Q: The target is a DUF190 domain-containing protein: MEIDEKALCLKIYVGESDHYDGIPAYKAVVHLLRECGIWGATVTRGIYGFGKRSKLHAASPLRLSEDLPIMIEAIDSEKKILEVIPRVSEMVKGGLITVNDVKVMRHIG

The starting design is a 79-residue minibinder: MNFERLYKVVYRARGKSYVEEIKPYRSRKGNLSVLVKLAEDTDISPEEAAEELKREFLAAGAKRVDTLPVRKRIILWIE

Predicted structure:
């Protein structure tokens, strides 16, 4: 059992319709995080919210809203998280990036 | 943007008593980002160190510098 008291939780908020290099920004971010060896990342799609443009975004049964809020969460060591932030910030112009402390208990297995 | 002057700030910062490590990153769009690790035994706060480094990058010709101090590390975005 291993406890990492210096771990950081990185959260990245973007619009579903945001793009970087021709692909959805949230996919570009996940690919970067994998490339950098981050332990793992989870993408969550919001069902209602607003961002920098102050327009409310909501999921629609007709799929008429194309810009749902997306949150990407990654947890890793302080060094790895802080090293990846400059590259992530370039991919998510206008998005929100937050970092907070977490204590991680790793279970091998 | 004059990267030679900006990189001189990075090189000089390596000599600061409160800097244990400073590492520049270039973005694909040509902007400079810098990650700083503060010395463990320093009295300067991450916020104070960020402001000092920000002033130096601006003096070297950066048009904008944003900072994020977290624990003993600082991220700077330089445009």
């Amino acid at each position: 059992m291993e406890i990492d008291e210096k771990a950081l939780c990185l959260k990245i908020y973007v619009g579903e319709s945001d793009h970087y290099d021709g692909i959805p920004a949230y996919k570009a971010v996940v690919h970067l995080l994998r490339e950098c060896g981050i332990w793992g990342a989870t993408v969550t799609r919001g069902i209602y919210g607003f961002g920098k443009r102050s327009k409310l975004h909501a999921a629609s049964p007709l799929r008429l809203s194309e810009d749902l809020p997306i949150m990407i969460e990654a947890i890793d060591s302080e060094k790895k998280i802080l090293e990846v932030i400059p590259r992530v910030s370039e991919m998510v112009k206008g998005g929100l990036i937050t970092v907070n402390d977490v204590k991680v208990m790793r279970h091998i297995g | 943007m004059n990267f030679e002057r900006l990189y001189k700030v990075v090189y000089r910062a390596r000599g600061k008593s409160y800097v244990e490590e400073i590492k520049p990153y270039r973005s694909r769009k040509g902007n400079l980002s810098v990650l700083v690790k503060l010395a463990e035994d320093t009295d300067i706060s991450p916020e104070e160190a960020a402001e000092e480094l920000k002033r130096e990058f601006l003096a070297a010709g950066a048009k904008r510098v944003d900072t994020l101090p977290v624990r003993k590390r600082i991220i700077l975005w330089i445009e």

How does it sit?

A: The structures, and the binding outcomes judged from them, are computed rather than measured. The binder's strands lie against a target helix, with Leu35, Val70 and Ile75 around target Leu82. Binder Arg28 pairs with target Asp21. Binder Arg71, in another loop, forms salt bridges with target Glu78 and Asp101 and hydrogen-bonds to the backbone of target Lys6 and Ala7.

Q: Is changing the binder's lysine 23 to glutamate, arginine 28 to alanine and arginine 71 to methionine neutral for binding? Unlike those arginines, Lys23 only grazes the target, at Glu83.

A: No, it's predicted to be detrimental. No reliable pose emerges, but losing both arginines' salt bridges is a plausible cause.

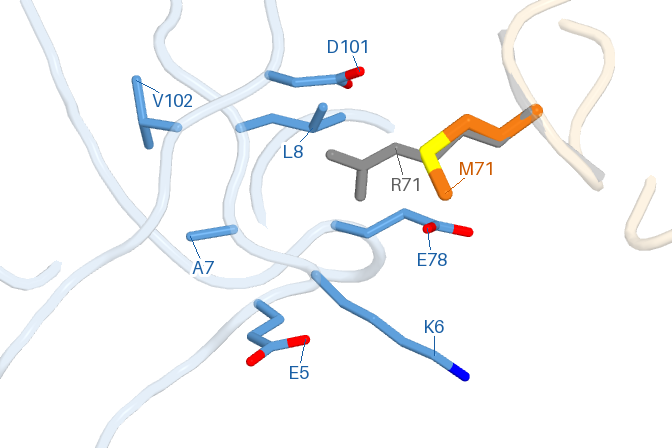
Arginine 71 to methionine, overlaid on the earlier pose near target Glu78 and Asp101, with the old side chain gray, the new orange and target residues blue. Each close-up shows one of several predicted models, with close polar atoms joined by dashes; the description keeps to bonds found in a majority of the models.

Q: With lysine 29 to aspartate, lysine 72 to arginine and tryptophan 77 to phenylalanine, is the complex more or less stable? Lys29 sits near target Lys93, Lys72 has no steady contact, and Trp77 touches target Ile85 and hydrogen-bonds to Ser89.

A: More stable, as modelled, making this the best design so far. Asp29 pairs with target Lys93, and Lys23 with target Glu83, while Phe77 makes only light contact. Turning repulsion into attraction probably helps, though no change is isolated.

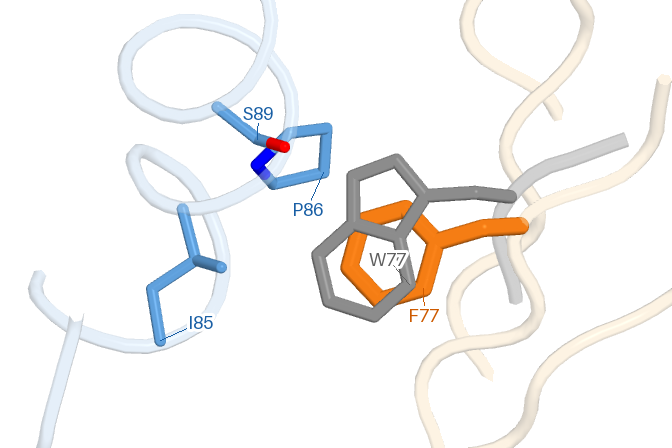
Tryptophan 77 to phenylalanine, beside target Ile85, Pro86 and Ser89.

Q: Would tyrosine 25 to phenylalanine, aspartate 29 to leucine and arginine 71 to lysine alter binding? Tyr25 has no steady contact; the others hold salt bridges.

A: Yes, predicted binding is far weaker, with no dependable pose. Leucine cannot pair with target Lys93, and lysine probably cannot reproduce arginine's spread of hydrogen bonds.

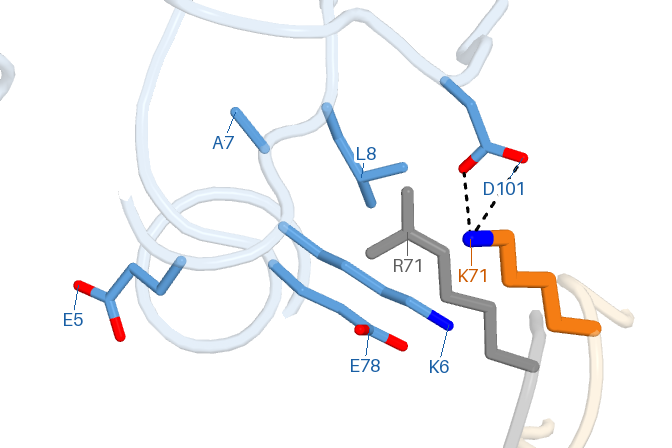
Arginine 71 to lysine, near target Lys6, Ala7, Glu78 and Asp101.

Q: Do arginine 73 to serine and glutamate 79 to glutamine make a weaker or stronger partner? Arg73 pairs with target Glu78 and touches its Lys79 and Leu82; binder Glu79 has no lasting contact.

A: Stronger, the prediction suggests, and both carry forward. Ser73 only brushes target Glu78 and Leu82, so the contacts don't explain the gain.

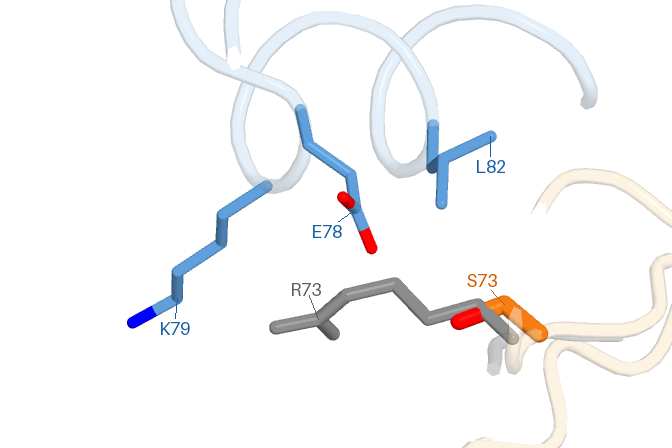
Arginine 73 to serine, beside target Glu78, Lys79 and Leu82.

Q: Are lysine 23 to arginine and arginine 71 to phenylalanine neutral? Lys23 pairs with target Glu83, and Arg71 with target Glu78 and Asp101.

A: No, they're computed to be very detrimental, and the pose is uncertain. An aromatic ring likely cannot satisfy the two acids around position 71.

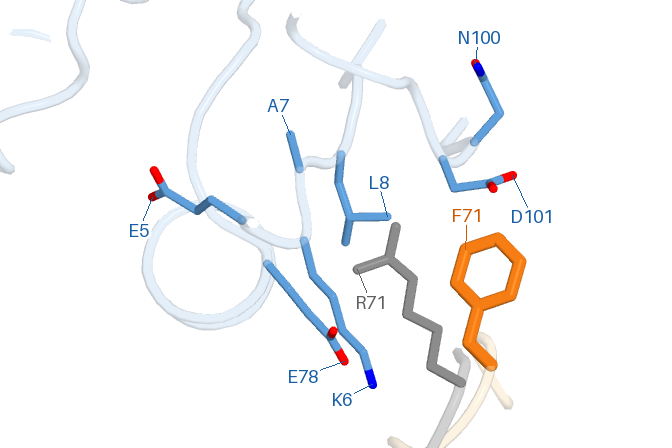
Arginine 71 to phenylalanine, near target Leu8, Glu78 and Asp101.

Q: Is the complex more or less stable with phenylalanine 3 to tyrosine, lysine 23 to leucine and serine 27 to alanine? Phe3 has no steady contact, Lys23 has its salt bridge, and Ser27 rests against target Glu90.

A: About equally stable in the prediction, so none is kept. Ala27 still meets target Glu90, while Tyr25 gains contacts with target Arg87 and Glu90, perhaps offsetting the lost salt bridge.

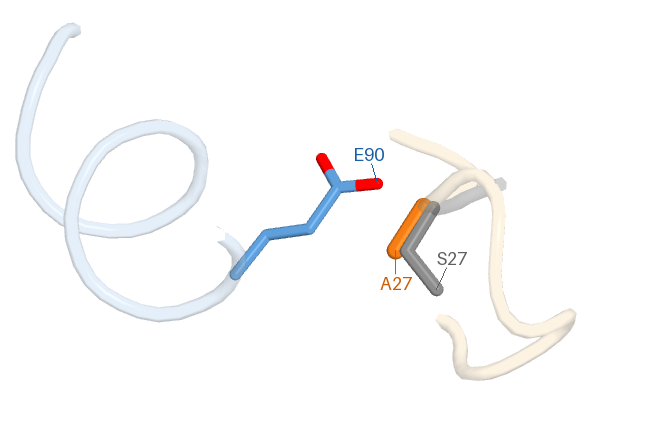
Serine 27 to alanine, beside target Glu90.

Q: Would serine 27 to histidine, aspartate 29 to tryptophan and leucine 35 to arginine affect binding? Ser27 meets target Glu90, Asp29 target Lys93, and Leu35 target Leu82 and Glu83.

A: Yes, modelled binding is weaker. His27 and Trp29 lie against target Glu90, and Arg35 against target Leu82. Losing a salt bridge and putting charge on a hydrophobic patch may both cost something.

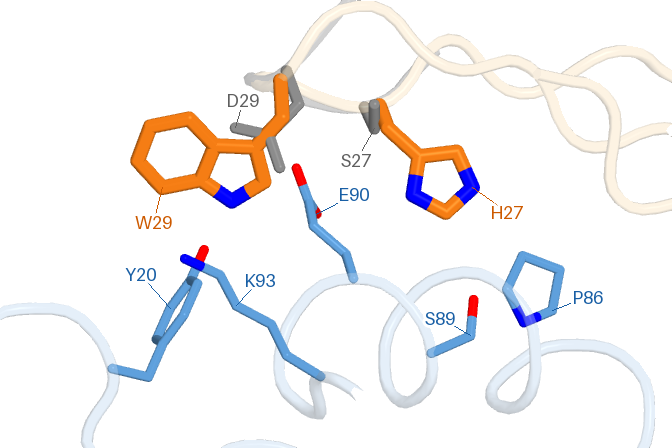
Aspartate 29 to tryptophan and serine 27 to histidine, near target Glu90 and Lys93.

Q: Is a variant with phenylalanine 3 to tryptophan, aspartate 29 to arginine and arginine 71 to glycine weaker or stronger? The latter two positions hold salt bridges.

A: Far weaker, by prediction. Arg29 finds target Asp21, Tyr20 and Glu90, but that apparently cannot compensate for Gly71 holding nothing.

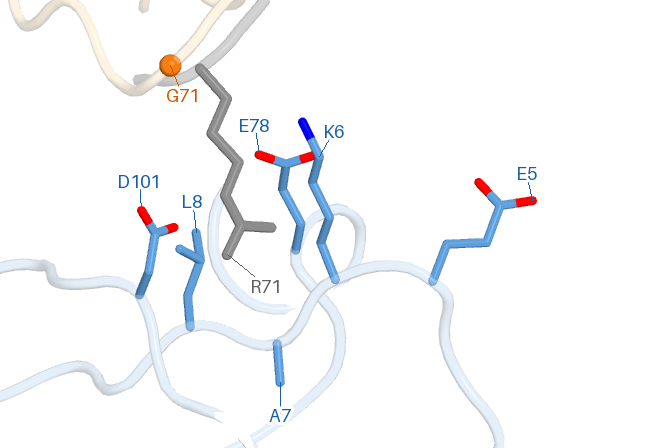
Arginine 71 to glycine, near target Lys6, Glu78 and Asp101.

Q: Is it neutral to revert aspartate 29 to lysine, serine 73 to arginine, phenylalanine 77 to tryptophan and glutamine 79 to glutamate? Only Asp29, paired with target Lys93, makes firm contact.

A: No, it's predicted to be highly detrimental. Arg73 and Trp77 regain their contacts, but Lys29 again faces target Lys93. That repulsion may contribute; extra contacts need not mean a better design.

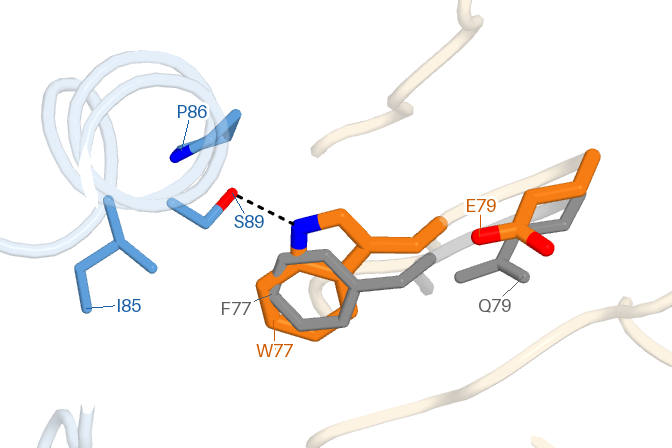
Phenylalanine 77 to tryptophan and glutamine 79 to glutamate, with target Ile85, Pro86 and Ser89.

Q: Would lysine 8 to valine, arginine 28 to glutamate and arginine 71 to glycine raise or lower stability? Binder Lys8 lacks steady contact, Arg28 holds target Tyr20, Asp21 and Glu90, and Arg71 has its usual network.

A: Computed stability falls sharply, with no trustworthy pose. Glu28 might repel target Asp21, compounding the loss of Arg71.

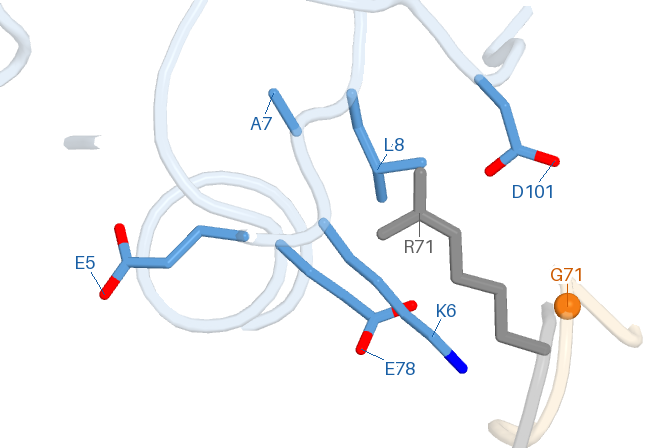
Arginine 71 to glycine, near target Ala7, Glu78 and Asp101.

Q: Does binding differ with tyrosine 25 to alanine, aspartate 29 to proline and arginine 71 to glutamate? Tyr25 now touches target Pro86, and the others hold their salt bridges.

A: Yes, it's expected to be much weaker. The binder sits differently, with Glu71 pairing with target Lys27 and Ala25 touching target Tyr20 and Asp21. The reversed charge probably disfavors the original acidic site.

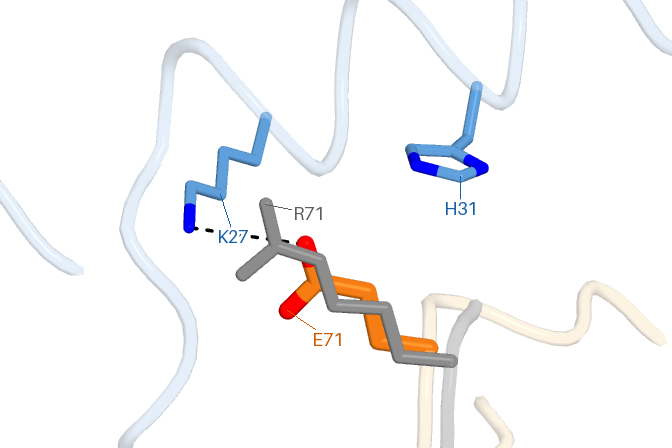
Arginine 71 to glutamate, with the old binder overlaid on the new pose near target Lys27 and His31.

Q: Do tyrosine 25 to glutamate, arginine 71 to glutamine and isoleucine 75 to arginine give a weaker or stronger partner? Their present contacts include target Pro86, Asp101 and Ile85, respectively.

A: Much weaker, as modelled, and no pose is convincing. Glutamine lacks the charge for salt bridges, and arginine likely suits target Ile85 poorly.

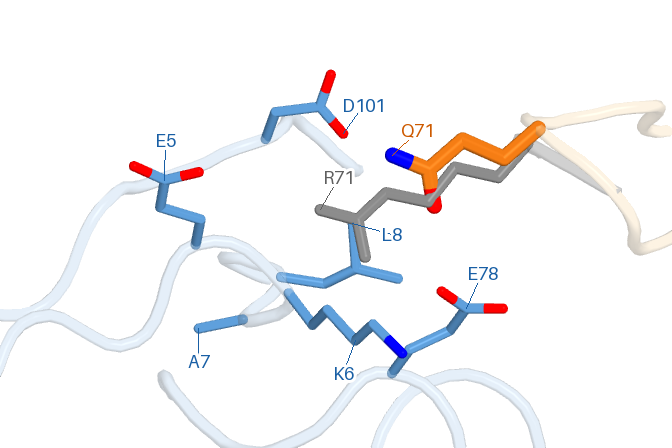
Arginine 71 to glutamine, overlaid on the earlier pose near target Glu78 and Asp101.

Q: Are serine 27 to alanine, leucine 68 to phenylalanine and isoleucine 74 to valine neutral? Only Ser27 has a steady contact, with target Glu90.

A: No, they're predicted to be beneficial, giving the best design so far. Phe68 reaches target Val99, Ala27 and Arg28 lie against target Glu90, and Tyr25 engages target Arg87 and Glu90. Since Ala27 also appears in a neutral variant, Phe68's hydrophobic contact is a plausible but unproven contributor.

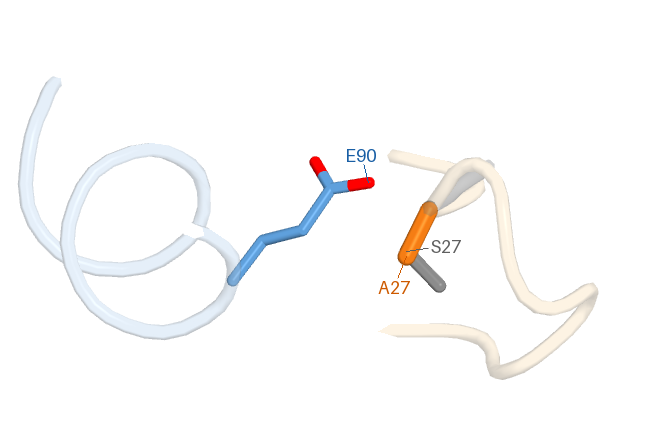
Serine 27 to alanine, next to target Glu90.

Q: Is the complex more or less stable with tyrosine 25 to arginine, aspartate 66 to arginine, arginine 71 to glycine and serine 73 to tyrosine? Tyr25 and Arg71 hold the contacts described, Asp66 has none, and Ser73 grazes target Glu78 and Leu82.

A: Far less stable, by computation. Arg25 pairs with target Glu90 but nears target Arg87, and Tyr73 covers target Glu78 and Leu82. Neither seems to make up for Arg71's network, and Leu35 also loses target Leu82.

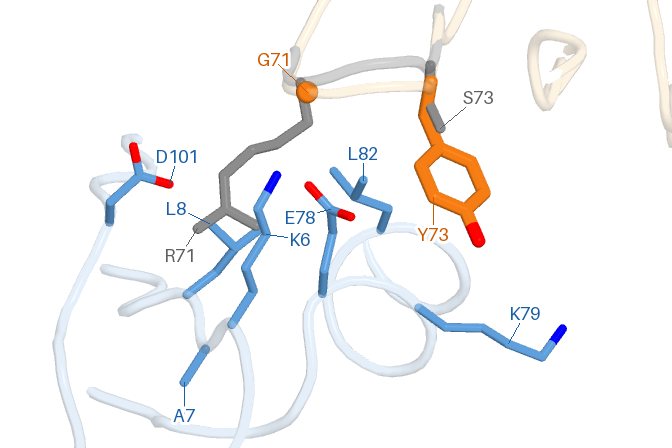
Arginine 71 to glycine and serine 73 to tyrosine, near target Glu78, Leu82 and Asp101.

Q: Would arginine 12 to glutamate, lysine 23 to arginine and leucine 35 to serine alter binding? Arg12 lacks steady contact, Lys23 pairs with target Glu83, and Leu35 covers target Leu82 and Glu83.

A: Yes, predicted binding is far weaker. Arg23 makes no salt bridge and Ser35 merely brushes target Pro86, so lost pairing and lost hydrophobic packing may both matter.

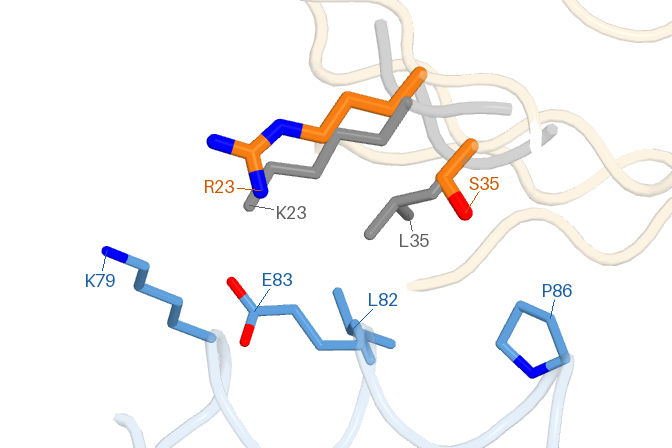
Leucine 35 to serine and lysine 23 to arginine, near target Leu82, Glu83 and Pro86.

Q: Do isoleucine 44 to methionine and serine 45 to threonine, loop positions without steady target contact, make a weaker or stronger partner?

A: Apparently neither, in the prediction, so they aren't kept. The new residues don't engage the target either.

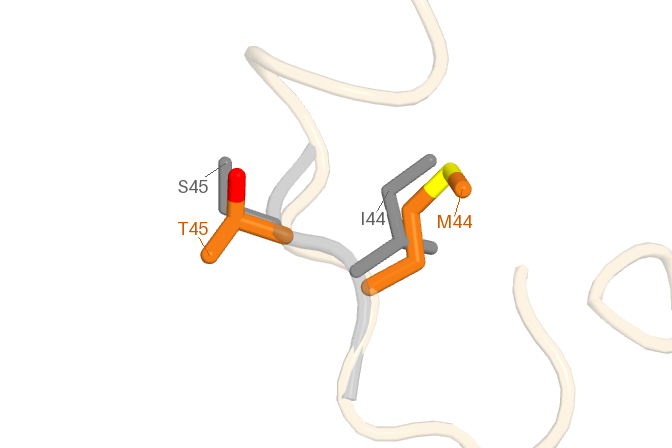
Isoleucine 44 to methionine and serine 45 to threonine, with no target residue close enough to draw.

Q: Are tyrosine 11 to arginine, arginine 14 to alanine, lysine 37 to arginine and proline 46 to valine neutral? None steadily touches the target.

A: No, they're computed to be beneficial, and they carry forward. The new residues make no steady contact, although binder Glu21 gains a salt bridge with target Lys79. The effect is presumably indirect.

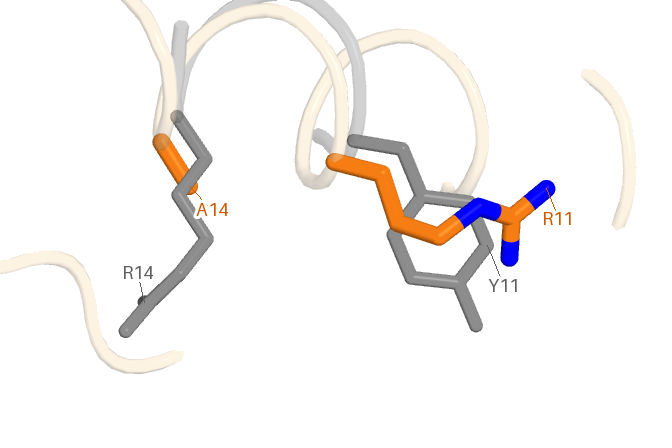
Tyrosine 11 to arginine and arginine 14 to alanine, with no target residue close enough to draw.

Q: Which design is best overall?

A: That last variant, with a confidently modelled interface and far better predicted binding than the start: MNFERLYKVVRRAAGKSYVEEIKPYRARDGNLSVLVRLAEDTDISVEEAAEELKREFLAAGAKRVDTFPVRRSVILFIQ

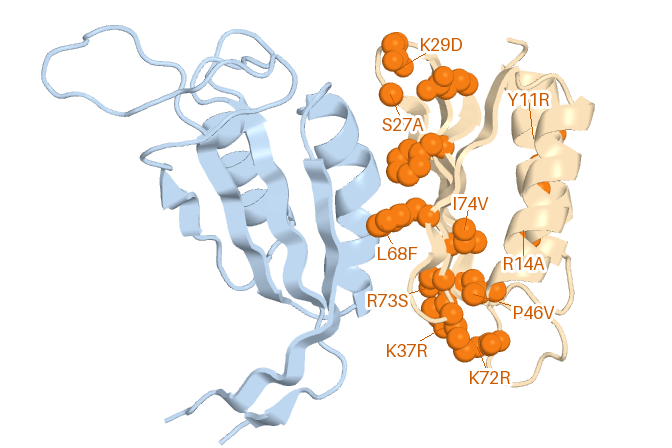
The whole final complex, with the target pale blue, the binder pale orange and side chains that differ from the start as orange spheres.

Q: What does this target want from a binder?

A: The predictions favor arginine at binder position 71, joining target Glu78 and Asp101 to the backbone of target Lys6 and Ala7. Every variant replacing it fares worse, even with lysine, though each carries other changes too.

They also favor hydrophobic side chains across the binder's strands: Leu35 and Val70 on target Leu82, Ile75 on target Ile85 and Pro86, and Phe68 on target Val99. Around these, binder Glu21, Lys23, Arg28 and Asp29 complement target Lys79, Glu83, Asp21 and Lys93, respectively, and Tyr25 hydrogen-bonds to target Glu90. The predictions argue against giving up Arg71 or Arg28, placing positive charge beside target Lys93, or putting polar or charged side chains at binder positions 35 and 75.